# Side-chain replacements in a minibinder against an isocitrate lyase family protein

The target is an isocitrate lyase/phosphoenolpyruvate mutase family protein from Actinomycetes.

Target sequence: MSDIAAQVLYEQFVELHRGPDTFIMPNAWDGPSALLFKEAGFKSIATSSAAFAATLGRIDGIHAVSRDTHLDHAALLTSVSGLPINGDFEDGYGATPEGVRATVDAAIARGLAGIGVEDTTGDPSNPIRDFDDAVRRIEAAAAAAHGRIVLTGRTDNFLWGISDIDDTIRRLSAYAEAGADVLFGHIIDLIKG

Starting binder, 63 residues: MDLKSLPFSVVKGKIMVEVETELPDDGDEVIIEVVFIDPFDDSSEIVTVIIRIENGKLSVEIE

Modelled complex:
């Protein structure tokens, strides 16, 4: 994909977020599903690491599919649909903030319009990354992403059964300040009741 | 993965939520109310998502 084509998709994705209307981004798992969603009129598509791993006959788990295989998958969805693709890139596929930054650079090079980085460790016994470490990882991602790819900062407390709304809000606030453009916290059930 | 299931994200401004629903039968619809809570000022908004399948064709509306 040319740099010009990738820039157009990024700008389209930015405009979806800046517009007054809510938009919907379905998870596609292969070329046919991406084409179906394009034909149904969706304006963007997300990858799902779980759905993609399943198409390969693998059990979902952190890094069940390699970073580069996931990038090839996202590029296929881009090519088939011509739509902005948001990549669900788990913890950022890096042991360090520099590794996360490298993942963001690689996603930009493959023409993704968005990328999500979450604070999961992938270890059920200690599932949520240390707060300061998670913030540094988002900072590194944002430094690469700025003006080139939409960055979603994601906290997985509720996904792992940690019902700590205060920590969730604290993390989301910190990720926004660190440079995340979009926030995702699994807090759909958090209507004050 | 359930072939009668559709996971999707609903995005409003800087807030994303993920939703999963069973797809309706052909000629039918499913209606989902998504509540957006702004974590910074505790305000909320309800967005209605309508998913239809008609003659094997998927469509989605937001109200």

The site is largely hydrophobic and offers open strand edges. Binder strand 1 forms backbone hydrogen bonds with target Phe23, Met25 and Asn27, while binder Lys14 and Met16 pair with the backbone of target Leu183. Other binder side chains reach the target's helices, including at Phe37 and Ile169.

All structures and outcomes are computed, not measured, with each effect inferred by comparing predicted interfaces. Each candidate is made from the best design so far, called the template, and judged against it.

## Lys12Ile, Lys14Arg and Val19Glu

Problem: What follows from combining Lys12Ile in strand 1, Lys14Arg in the next loop and Val19Glu in strand 2?

Solution: Predicted binding is essentially unchanged, and the template stays. Arg14 keeps the backbone bond to target Leu183 and adds a hydrogen bond to the backbone of target Ala180, but binder Glu18 loses its bond to target Asn27. Positions 12 and 19 contribute little contact before or after.

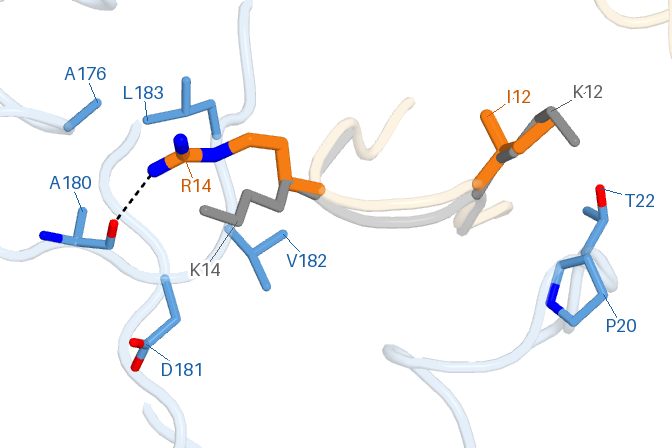
Lys14Arg and Lys12Ile, old side chains in gray and new in orange, with target residues including Thr22, Ala180 and Leu183 in blue. Each close-up shows one of several predicted models, with close polar atoms joined by dashes; the description keeps to bonds found in a majority of the models.

## Leu6Met

Problem: How does Leu6Met in strand 1 affect the complex?

Solution: Predicted affinity holds steady, so Leu6 remains. Leucine rests against target Phe37, and the longer methionine also reaches target Phe42. Either hydrophobic side chain seems adequate for this aromatic patch.

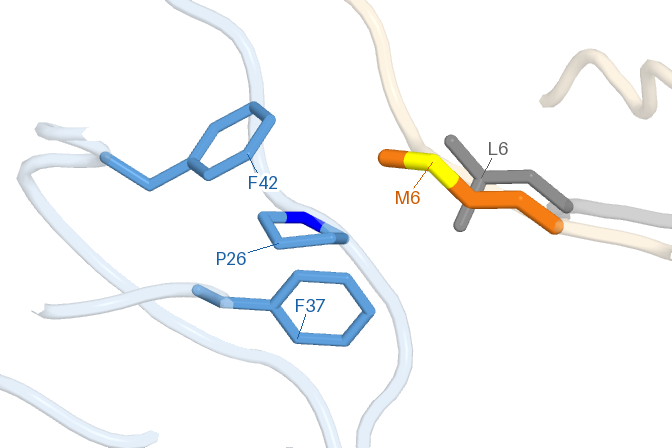
Leu6Met beside target Pro26, Phe37 and Phe42.

## Phe40His

Problem: What does the loop replacement Phe40His do?

Solution: It leaves predicted binding about the same and is not adopted. Phenylalanine lies against target Ser173 and Leu183, whereas the more polar histidine finds no lasting partner. Binder Val35 also loses target Ile191, so these contacts appear dispensable in this template.

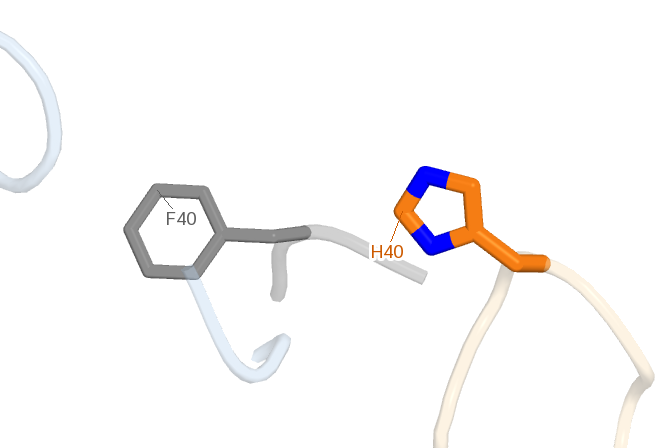
Phe40His, with the old binder laid onto the new pose and no target residue near enough to draw.

## Lys14Pro

Problem: How does a candidate with Lys14Pro, between strands 1 and 2, fare?

Solution: Predicted affinity rises, and this becomes the template. Like lysine, proline bonds to target Leu183 through its backbone. Binder Lys12 gains a hydrogen bond to the backbone of target Pro20, and binder Val19 meets target Leu190. The ring may hold the loop in a shape suited to pairing.

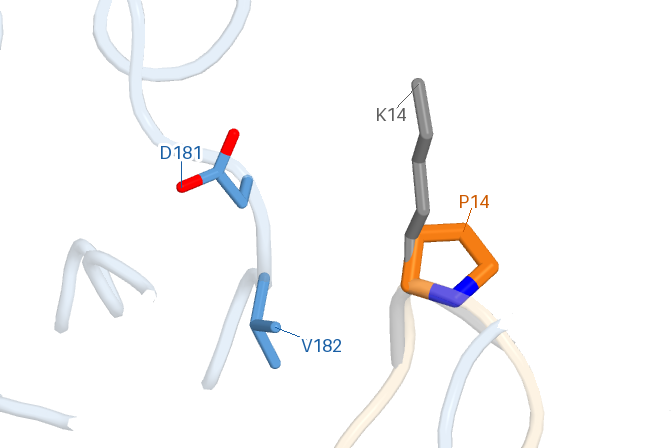
Lys14Pro near target Asp181 and Val182.

## Val35Pro

Problem: What is the effect of Val35Pro in strand 3?

Solution: It is predicted to stabilize the complex and is carried forward. Valine's backbone bond to target Asp189 gives way to proline packing against target Ile188, and binder Ile37 gains target Ile191. This nonpolar fit may outweigh the losses, which include the new contacts of binder Lys12 and Val19 and that of binder Leu3 with target Trp29.

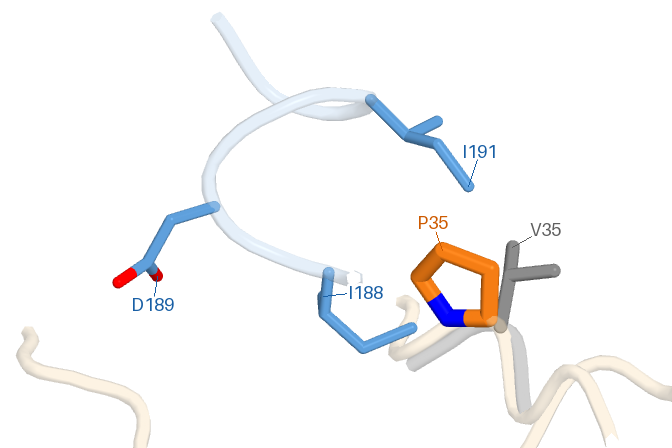
Val35Pro with target Ile188, Asp189 and Ile191.

## Leu58Asp

Problem: How does the complex respond to Leu58Asp in strand 5?

Solution: Predicted affinity falls sharply, and Leu58 stays. Leucine covers target Phe37 and Ala40, while aspartate only grazes the alanine. A short, charged side chain is probably a poor partner for this hydrophobic helix face.

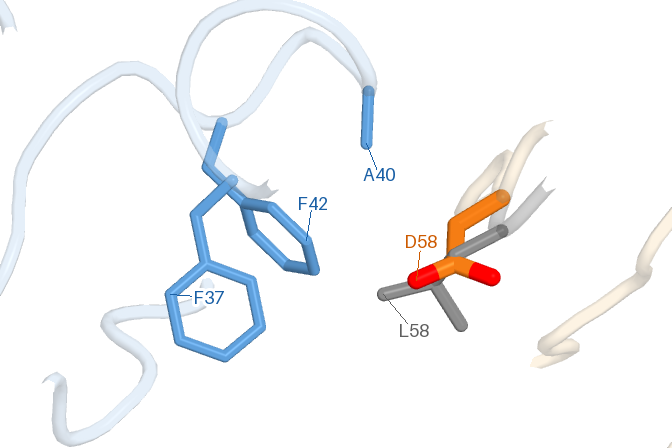
Leu58Asp with target Phe37, Ala40 and Phe42.

## Phe8His

Problem: What happens when Phe8His exchanges one ring for another in strand 1?

Solution: Predicted binding is greatly reduced, so the template is retained. Phenylalanine sits against target Ile24 and Pro26. With histidine the binder cannot be placed reliably, so its contacts are unknown, but the smaller, polar ring may suit that surface badly.

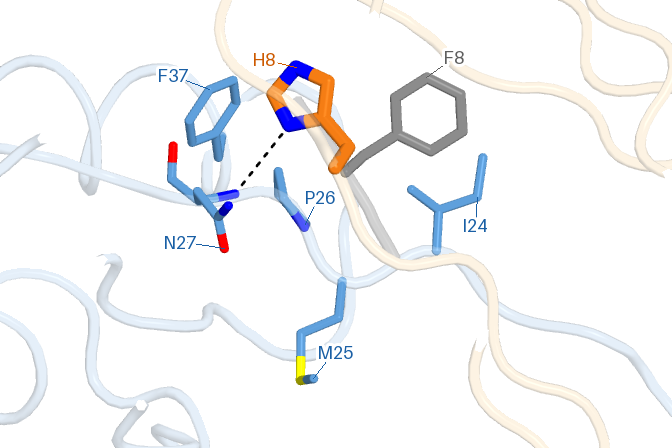
Phe8His with target residues including Ile24, Pro26 and Phe37.

## Val17Leu

Problem: Does Val17Leu in strand 2 alter predicted affinity?

Solution: There is no appreciable shift, and Val17 is kept. Valine skims target Phe184 and Ile188, and leucine settles more fully against the latter. Binder Val10 and Leu58 also gain target Ile24 and Leu36, respectively, yet the added packing brings no evident benefit.

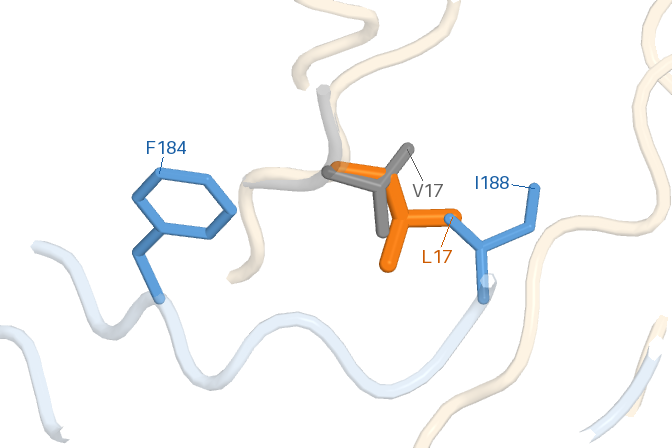
Val17Leu near target Phe184 and Ile188.

## Ile37Tyr

Problem: What comes of Ile37Tyr in strand 3?

Solution: Predicted binding is about unchanged, and the template stands. Tyrosine keeps isoleucine's contact with target Ile191 and extends to target Ile187, while binder Met1 and Leu3 meet target Trp29. There appears to be room for the larger ring, but no need for it.

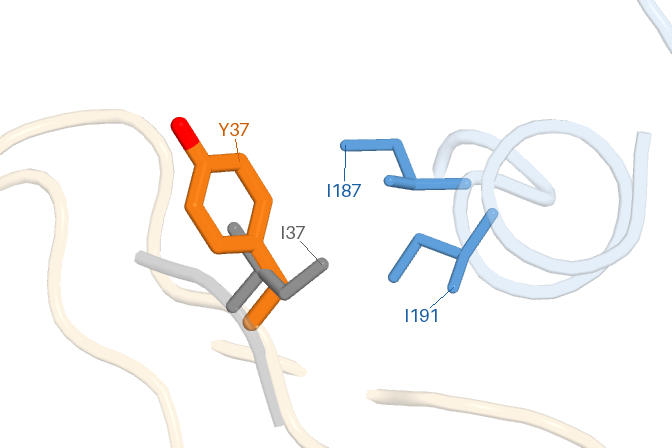
Ile37Tyr beside target Ile187 and Ile191.

## Ser9Glu, Pro39Ile and Phe40Ile

Problem: How does Ser9Glu in strand 1 perform alongside the loop replacements Pro39Ile and Phe40Ile?

Solution: The combination is predicted to destabilize the complex and is dropped. Glu9 keeps serine's contacts with target Met25 and adds a hydrogen bond to target Asn27. Position 39 trades target Ile187 for Leu172, and position 40 loses target Leu172 and Ser173 while keeping Leu183. Altered loop packing may be responsible, though no replacement is isolated.

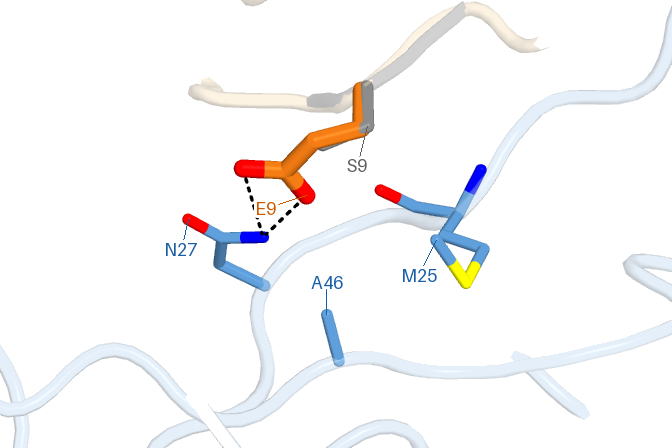
Ser9Glu with target Met25, Asn27 and Ala46.

## Val10Arg, Glu18Gln and Phe36Leu

Problem: What do Val10Arg, Glu18Gln and Phe36Leu, in strands 1, 2 and 3, do together?

Solution: Predicted affinity falls steeply, and none is kept. In the template, Val10 brushes target Thr22 and Phe23, Glu18 leans on target Phe184, and Phe36 has no consistent target contact. The candidate's placement is too uncertain for contacts to explain the loss.

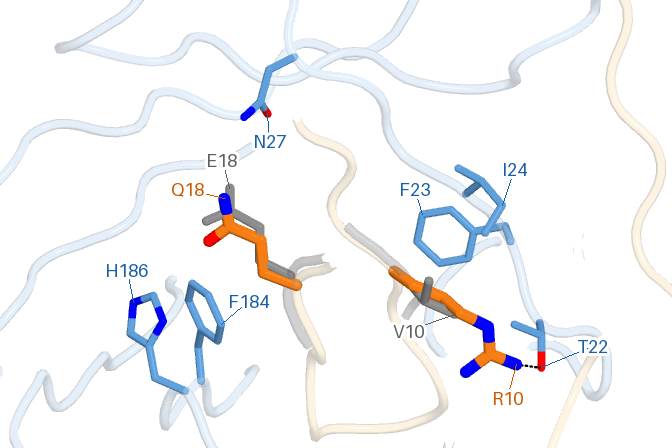
Glu18Gln and Val10Arg with target residues including Thr22, Phe23 and Phe184.

## Pro7Asp

Problem: Where does Pro7Asp in strand 1 leave the design?

Solution: Predicted binding is improved, giving a new template. Aspartate preserves proline's backbone bond and packing with target Asn27 and adds a side-chain hydrogen bond to it, plausibly because a carboxylate complements the amide. Binder Met1 also gains target Pro32 and Ser33, and binder Leu3 regains target Trp29.

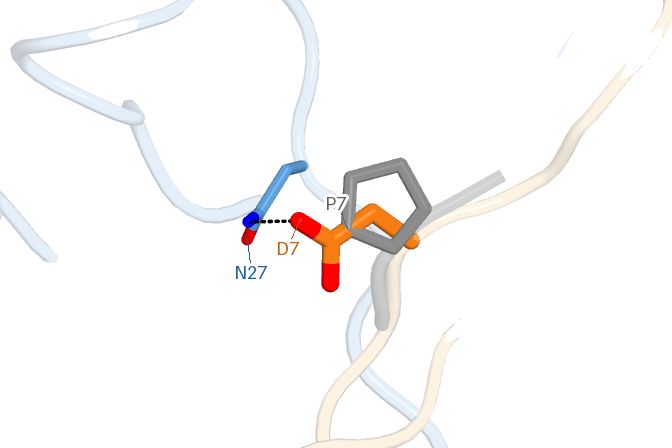
Pro7Asp beside target Asn27.

## Phe8Glu

Problem: What results from Phe8Glu in strand 1?

Solution: It is predicted to destabilize the complex severely, and Phe8 remains. Glutamate still touches target Ile24 and Pro26, so the contacts alone do not explain this. Together with the histidine result, it suggests that this spot needs a nonpolar side chain.

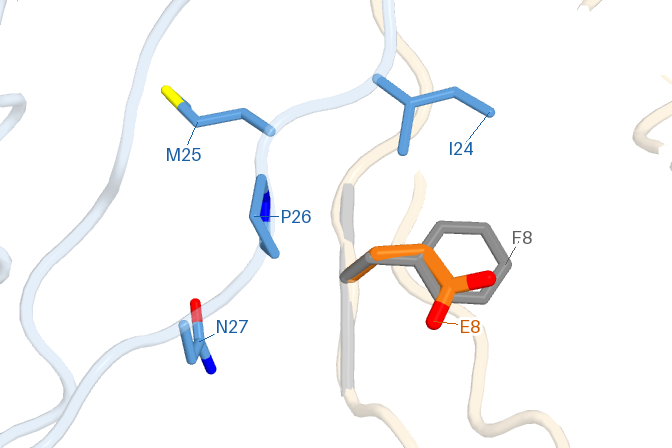
Phe8Glu with target Ile24, Met25, Pro26 and Asn27.

## Asp7Val, Phe36Asn and Pro39Asp

Problem: How do the strand replacements Asp7Val and Phe36Asn fare with Pro39Asp in a loop?

Solution: Predicted binding is much reduced, and the candidate is set aside. Val7 loses the side-chain bond to target Asn27, Asp39 gives up proline's packing on target Ile169 and Ile187, and Asn36 only just reaches target Thr22. Charge near those isoleucines may be costly, but the effects cannot be separated.

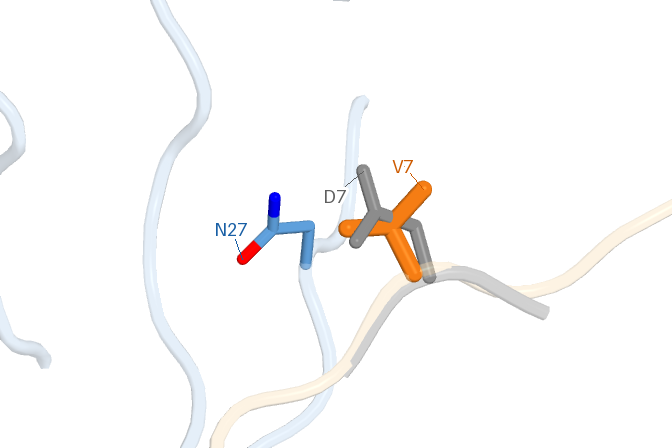
Asp7Val beside target Asn27.

## Met1Leu, Ile37Tyr and Val60Thr

Problem: What happens with Met1Leu at the N-terminus, Ile37Tyr in strand 3 and Val60Thr in strand 5?

Solution: Predicted affinity rises, and all three enter the template. Position 1 keeps target Ser33 and exchanges target Trp29 and Pro32 for Leu36. Position 37 moves from target Ile191 to Ile169 and Ile187. Thr60 retains target Phe42 and adds target Ile24. Better hydrophobic fit may explain the gain, but no single replacement earns the credit, and Ile37Tyr alone is neutral in an earlier template.

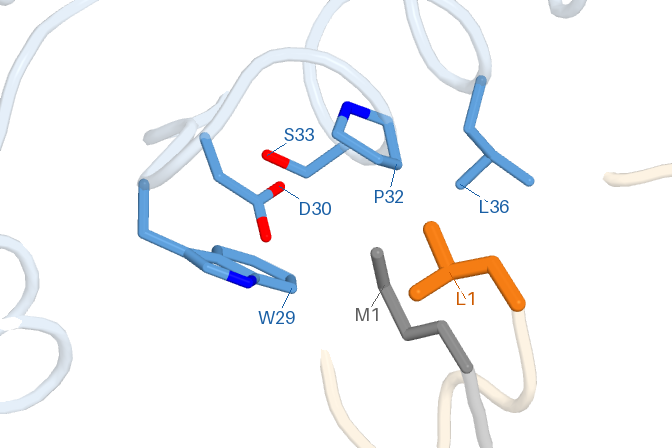
Met1Leu with target residues including Trp29, Pro32, Ser33 and Leu36.

## Val11Ile

Problem: How does Val11Ile in strand 1 compare with the template?

Solution: Predicted affinity stays level, so Val11 remains. Both residues pair with the backbone of target Phe23 and pack against it. Isoleucine's extra carbon also brings contact with target Met25, apparently to little effect.

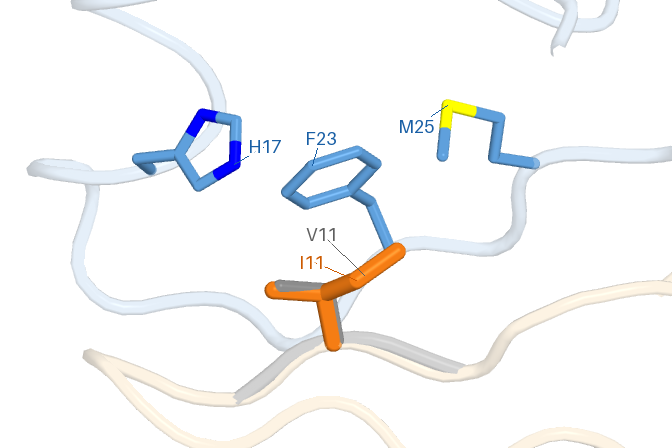
Val11Ile near target His17, Phe23 and Met25.

## The resulting design

The best design carries Met1Leu, Pro7Asp, Lys14Pro, Val35Pro, Ile37Tyr and Val60Thr. Its predicted binding is greatly improved over the start, and its interface is modelled with confidence.

Final sequence: LDLKSLDFSVVKGPIMVEVETELPDDGDEVIIEVPFYDPFDDSSEIVTVIIRIENGKLSTEIE

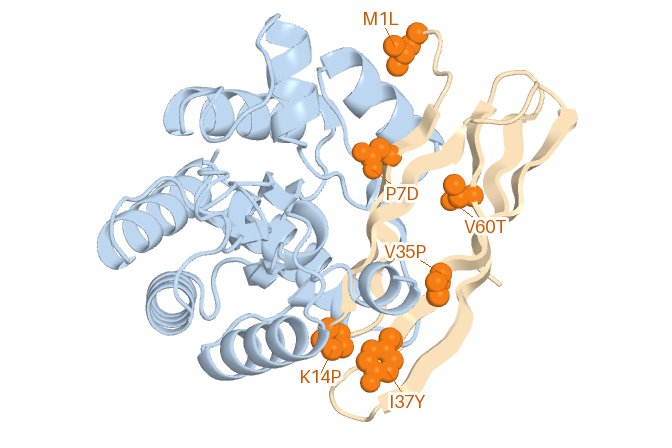
The whole final complex, with the target pale blue, the binder pale orange and side chains that differ from the start as orange spheres.

## What this target wants

The predictions favor backbone pairing on two fronts: binder positions 7, 9 and 11 with target Asn27, Met25 and Phe23, and positions 14 and 16 with target Leu183. Large nonpolar side chains anchor this framework, notably binder Phe8 on target Ile24 and Pro26, and binder Leu58 on target Phe37, Ala40 and Phe42.

They also favor aspartate at binder position 7 to hydrogen-bond with target Asn27, prolines at 14 and 35, and Leu1, Tyr37 and Thr60 as a set. Conservative hydrophobic replacements at 6, 11 and 17 add contacts without raising predicted affinity.

The clearest things to avoid are polar or charged side chains at binder positions 8 and 58. Keeping Val10, Glu18, Phe36 and Pro39 also looks prudent, although that evidence comes only from combined replacements.